User: The target is a STAS domain-containing protein from Pseudomonadota.

Target sequence: MNDLGDRIEVAGAMTLAAAKALLAEGKTFLARADAVFDLAGVTDVDSSGLAVVFGWQREAKRLGKNIRIANPPHNLRSLADVYGVSELLPF

Starting minibinder: DLLEELLKGLSKEQKKYVEKELEEFFDEIYETAKKKGKELNDDDFEFVLLAGEGYAFHLIEIAKGGSSKKARKVPENFKAKAFFYLFNN

The two are predicted to dock like this:
């Protein structure tokens, strides 16, 4: 993940294989500041990718930080709709 | 909190199925860690929670009508991946 100052660039897969690292990295950014996670470069999403977004949101709430998701991939939005949790996400 | 929200839309039977499968999932992880002598650190516990949430998403799909042989393979494959990443990484 890359800190671009006004947003944090996320690229590649948001899947179970990457989930632990994505969660940990996102938490380090949230520890320092409010965060906008830019998902424009995300190429693959599974159910654990959605759980990562909720994990970042839980950490932001714990720290009193603001979180936003920019450019959520269509398949991430589709998963959220299928599971009925779109209203809970920081899109 | 997320699991509570996911379960709100389920019938009593659907909820029982998801909760039973989640309980078994977590029990199997902890028993496997014990058998292998693996000490789970804080990052491991966080992964277990995240994997459990991902598994629950799939279990809800099964509970709502994904009873086909192919549909049941999705949560089984997800569980296998979770075990692999926890115990072989």
């Amino acid at each position: 993940m890359n800190d671009l100052g006004d947003r944090i660039e996320v690229a590649g897969a948001m899947t179970l294989a990457a989930a632990k690292a994505l969660l940990a990295e996102g938490k380090t950014f949230l520890a320092r500041a409010d965060a906008v996670f830019d998902l424009a470069g995300v190429t693959d999403v599974d159910s654990s990718g959605l759980a990562v977004v909720f994990g970042w949101q839980r950490e932001a709430k714990r720290l009193g930080k603001n979180i936003r998701i920019a450019n959520p991939p269509h398949n991430l939005r589709s998963l959220a709709d299928v599971y009925g949790v779109s209203e809970l996400l920081p899109f | 909190d997320l699991l509570e929200e996911l379960l709100k839309g389920l019938s009593k039977e659907q909820k029982k199925y998801v909760e039973k499968e989640l309980e078994e999932f977590f029990d199997e992880i902890y028993e496997t860690a014990k058998k292998k002598g693996k000490e789970l650190n804080d990052d491991d516990f966080e992964f277990v929670l995240l994997a459990g949430e991902g598994y629950a998403f799939h279990l809800i799909e099964i509970a709502k009508g994904g009873s086909s042989k192919k549909a049941r393979k999705v949560p089984e494959n997800f569980k296998a991946k979770a075990f692999f990443y926890l115990f072989n990484n």

All structures and binding effects here are computed, not measured.

What does L49Q do in the binder's helix 3?

Advisor: The prediction is essentially unchanged. Leucine and glutamine both only graze the target's R58, so there seems little to lose or gain. The starting design remains the incumbent.

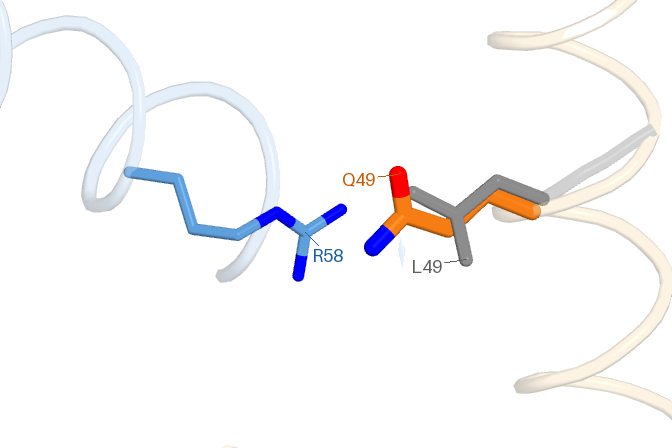
L49Q beside the target's R58, with the old side chain gray, the new one orange and target residues blue. These views use one predicted model apiece and draw its polar contacts as dashes; some don't hold up in repeat predictions, and the text doesn't count them.

User: And E61Q, further along that helix?

Advisor: It brings no predicted gain or loss, and is not kept. Glutamine rests against the target's Y83, as glutamate does, and also reaches V82. Meanwhile, the binder's E5 and L6 lose contact with the target's L88 and V85, which may offset any benefit.

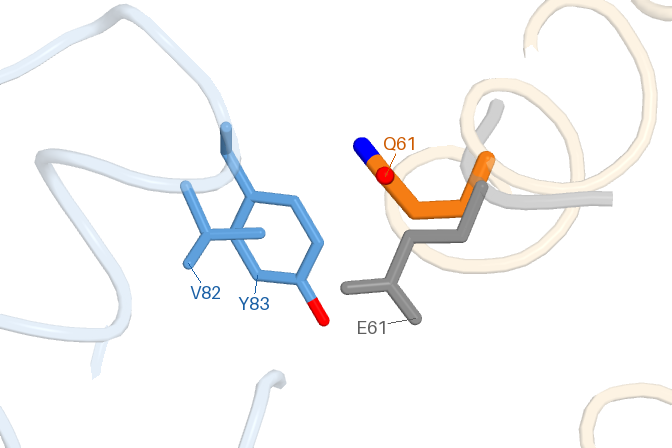
E61Q with the target's V82 and Y83.

User: What about L50M in helix 3?

Advisor: This variant is predicted to be level with the incumbent, which stays. Leucine sits among the target's A19, L23, S48, A51 and V52, and methionine keeps all but S48. One bulky hydrophobic side chain appears to serve much like the other.

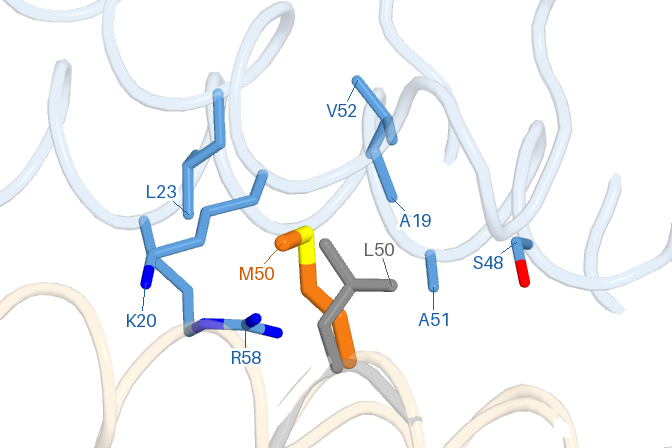
L50M among the target's A19, L23, S48, A51 and V52.

User: How does F47L fare, also in helix 3?

Advisor: The prediction hardly moves, so phenylalanine stays. Its ring lies against the target's L16 and K20, whereas leucine only brushes K20. The binder's G54 also loses its backbone hydrogen bond to the target's S47. The contacts don't explain why this costs so little.

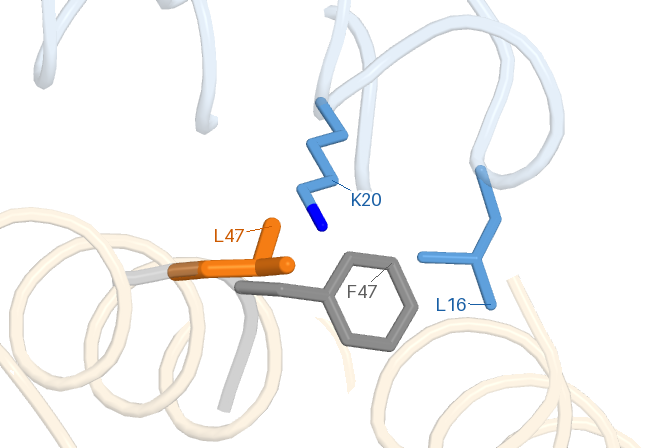
F47L near the target's L16 and K20.

User: What happens with G54A in helix 3?

Advisor: There is a large predicted gain, and this variant becomes the incumbent. Glycine offers a backbone hydrogen bond to the target's S47, while alanine nestles against both S47 and S48. Its methyl group probably fills a small gap, and alanine generally steadies a helix better than glycine. A salt bridge also appears between the binder's D43 and the target's K27.

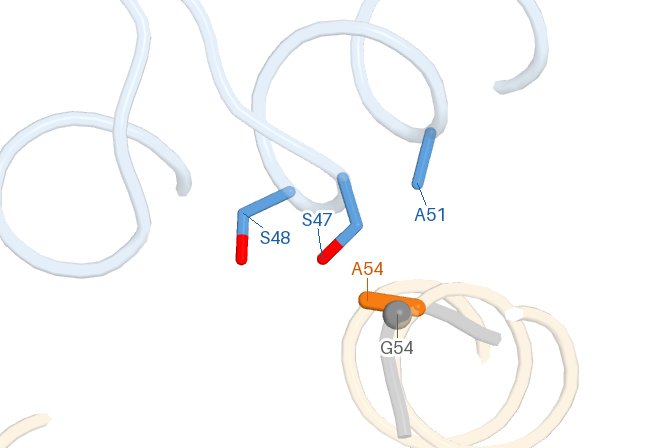
G54A facing the target's S47, S48 and A51.

User: And F57I, a turn further on?

Advisor: That gives a predicted loss, so it is dropped. Phenylalanine spans the target's L50, A51, F54 and Y83. Isoleucine keeps Y83 and touches S47 but gives up the rest, suggesting that this hydrophobic patch needs the reach of a broad ring.

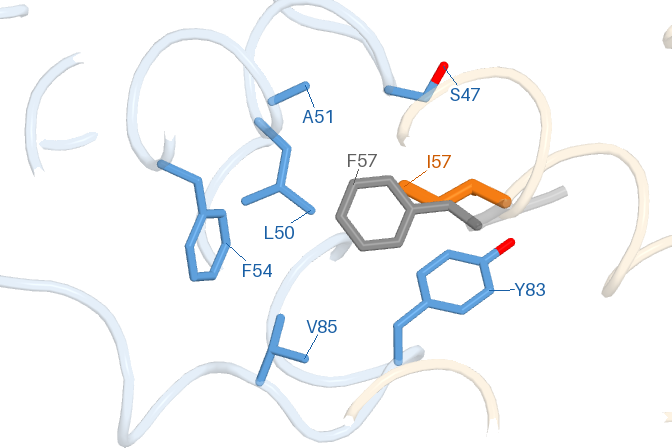
F57I with the target's S47, L50, A51, F54 and Y83.

User: What does E61Q do with A54 in place?

Advisor: Here it yields a predicted gain and joins G54A in the incumbent. Glutamine keeps glutamate's contact with the target's Y83 and adds a hydrogen bond to the backbone of V82. Its amide can donate such a bond, which a charged carboxylate cannot. The bond is absent in the earlier E61Q variant, so A54 may help position the helix for it.

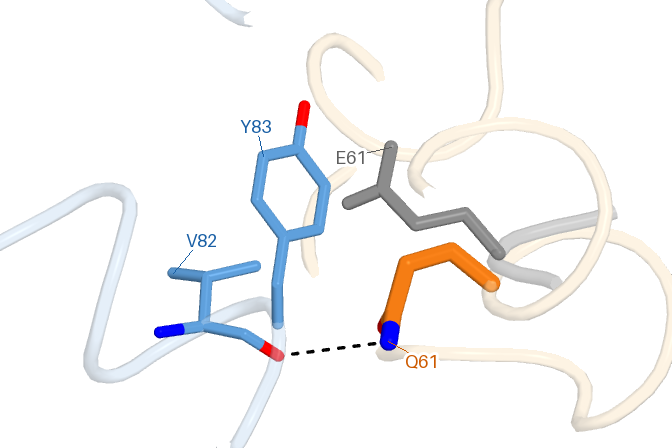
E61Q alongside the target's V82 and Y83.

User: What about E53L in helix 3?

Advisor: A predicted loss follows, and glutamate stays. It forms a salt bridge with the target's R58, which leucine trades for contact with A51 and F54. The binder's L49 also slips off that arginine. The charge pair appears to be worth more than the added hydrophobic contact.

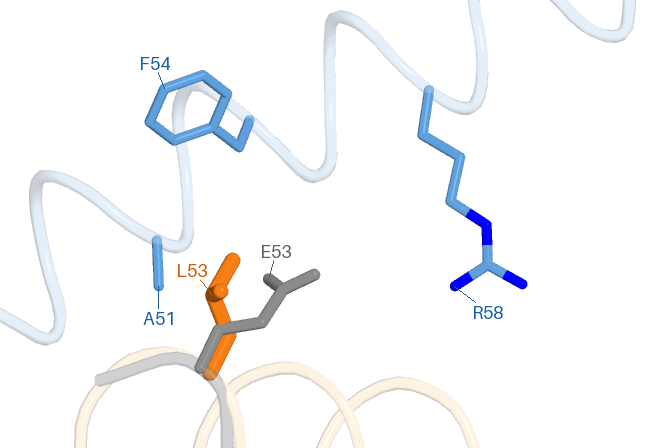
E53L near the target's A51, F54 and R58.

User: And H58K, on the same binder helix?

Advisor: The predicted loss is large, so the incumbent stands. Histidine both leans on the target's S47 and hydrogen-bonds to it, while lysine scarcely reaches it. The binder's Q61 also loses its bond to the target's V82. A compact polar ring probably fits here better than a long, flexible, charged chain.

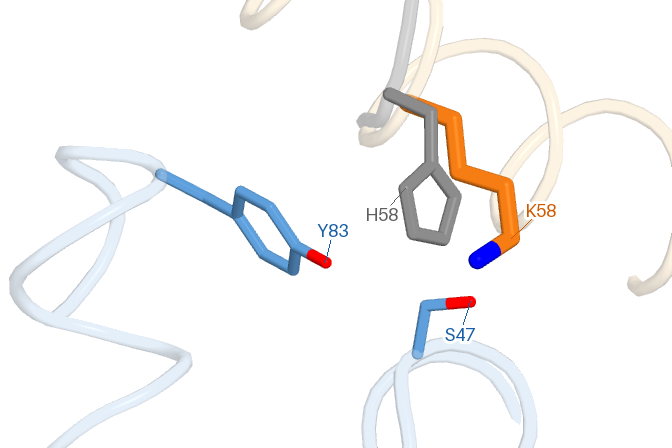
H58K with the target's S47 and Y83.

User: What does A82V do in the binder's helix 4?

Advisor: It is neutral in the prediction and is not carried forward. Alanine only skims the target's L16, and valine makes fuller contact. That may add little because the binder's F47, F78 and Y85 already surround this leucine.

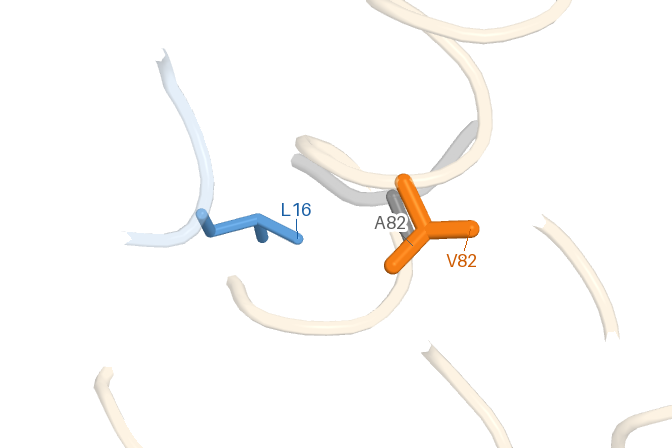
A82V next to the target's L16.

User: How about L50A, back in helix 3?

Advisor: The result is a predicted gain, making this the new incumbent. Leucine contacts the target's A19, A51 and V52, while alanine keeps only A51, and the binder's F47 now reaches A19. Since methionine makes no difference earlier, shedding bulk may be what lets the helix settle, though the contacts alone don't establish that.

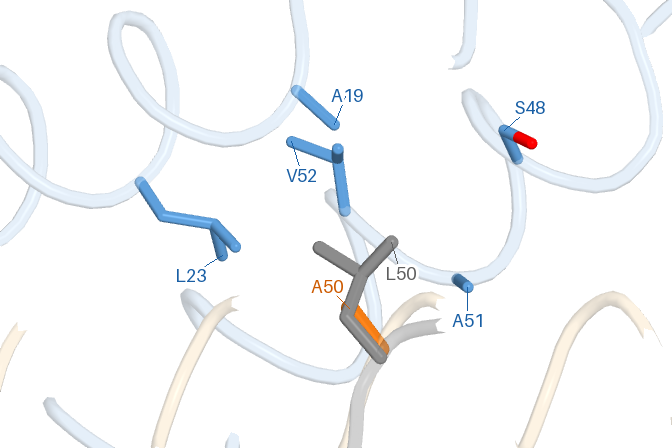
L50A among the target's A19, L23, S48, A51 and V52.

User: And Y85R in the binder's helix 4?

Advisor: It causes a large predicted loss and is discarded. Tyrosine covers the target's L16 and A17. Arginine stays against A17 and hydrogen-bonds to its backbone, but leaves L16, and the binder's E46 loses a salt bridge to the target's R58. This nonpolar patch likely prefers an aromatic ring to a charge.

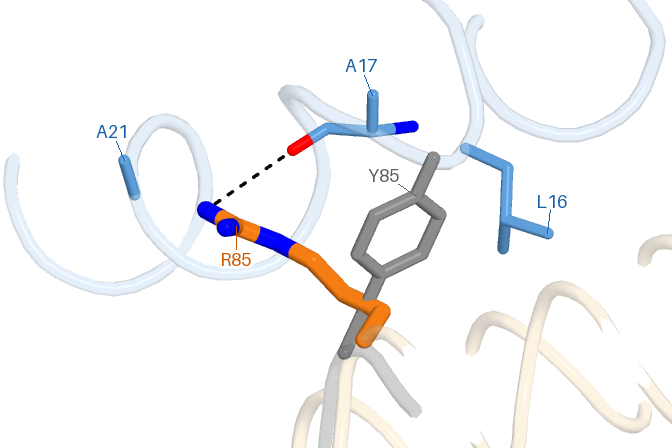
Y85R with the target's L16, A17 and A21.

User: What does L49Q do on the current incumbent?

Advisor: Again the prediction stays about even, and leucine is retained. It now rests against the target's R58, which glutamine only brushes, so that contact seems to matter little.

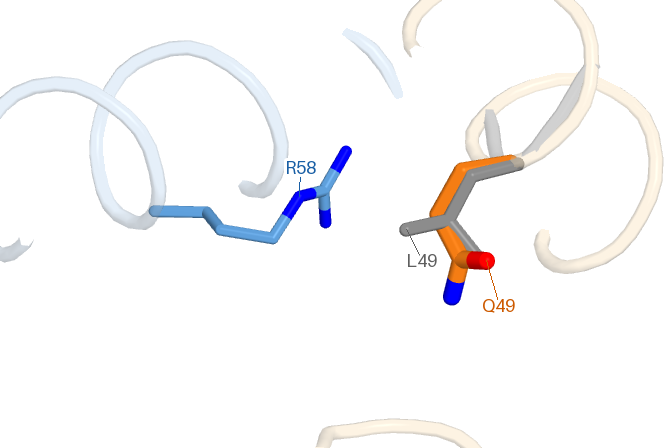
L49Q beside the target's R58.

User: What about F45L in helix 3?

Advisor: No real change is predicted, and the incumbent stays. Neither side chain makes lasting contact with the target, which probably explains the indifference.

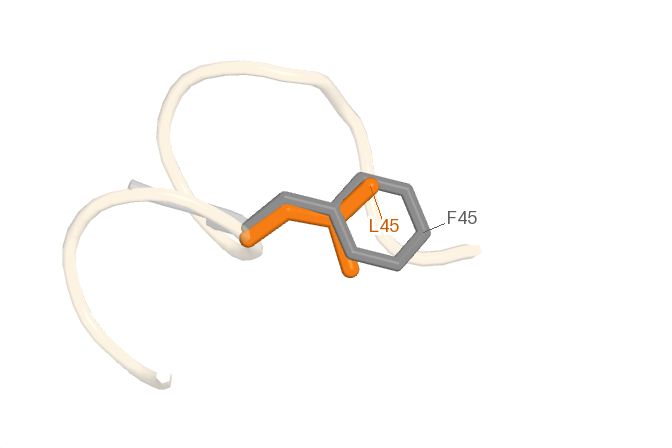
F45L, with no target residue close enough to be drawn.

User: And Y85E in the binder?

Advisor: This is a predicted loss, so tyrosine remains. Glutamate still touches the target's L16 and A17, but the binder's A54 loses the target's S48, and Q61 loses its bond to V82. Taken with Y85R, this suggests that a charge of either sign is a poor replacement for the ring.

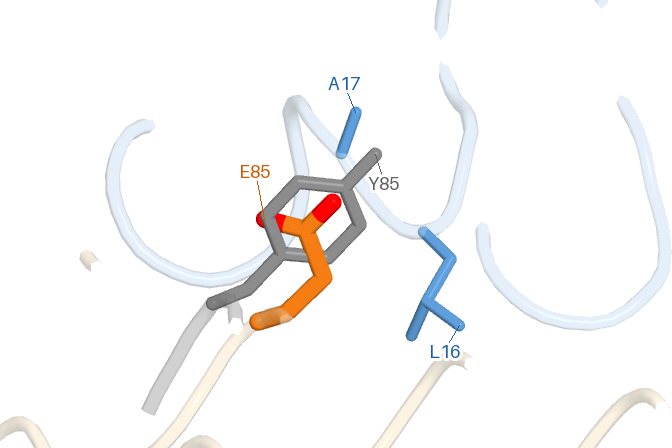
Y85E against the target's L16 and A17.

User: What happens with D42P, early in helix 3?

Advisor: It produces a large predicted loss and is not kept. Aspartate and proline both make only glancing contact with the target's K27, so the effect looks indirect. The binder's D43 loses its salt bridge to K27, A54 leaves the target's S48, and Q61 no longer bonds to V82. Proline's rigid backbone, or the missing aspartate, may shift how the helix sits.

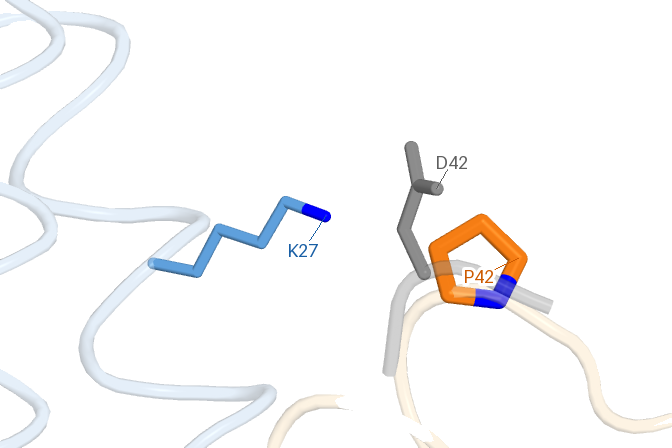
D42P near the target's K27.

User: Which design comes out best overall?

Advisor: The one carrying G54A, E61Q and L50A, which shows a large predicted gain over the start and a confidently modelled interface.

Final sequence: DLLEELLKGLSKEQKKYVEKELEEFFDEIYETAKKKGKELNDDDFEFVLAAGEAYAFHLIQIAKGGSSKKARKVPENFKAKAFFYLFNN

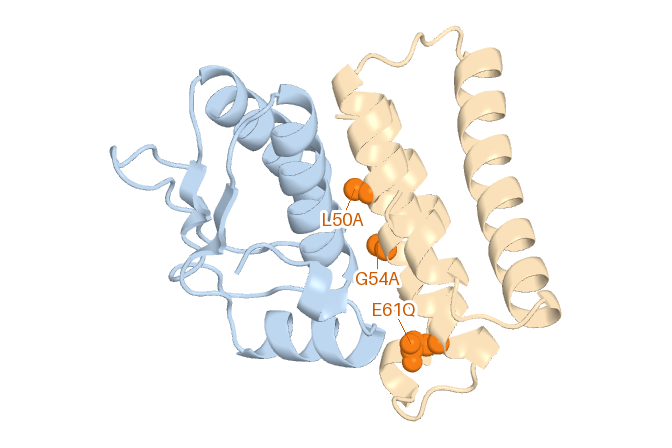
The whole final complex, with the target pale blue, the binder pale orange and the side chains that differ from the start as orange spheres.

User: What does this target want from a binder?

Advisor: The predictions favor a closely seated helix 3, with alanine at binder positions 50 and 54 facing the target's A51, S47 and S48. They favor aromatic rings on the hydrophobic patches: the binder's F57 against the target's L50, A51, F54 and Y83, and the binder's Y85 over the target's L16 and A17.

Among polar contacts, they favor histidine at binder position 58 for the target's S47, glutamate at 53 for the target's R58 and, with A54 present, glutamine at 61 for the backbone of the target's V82. Binder positions 45, 47, 49 and 82 tolerate the substitutions tried.

The predictions argue against proline at binder position 42, lysine at 58, a charge at 85, isoleucine at 57 and trading the salt bridge at 53 for hydrophobic contact.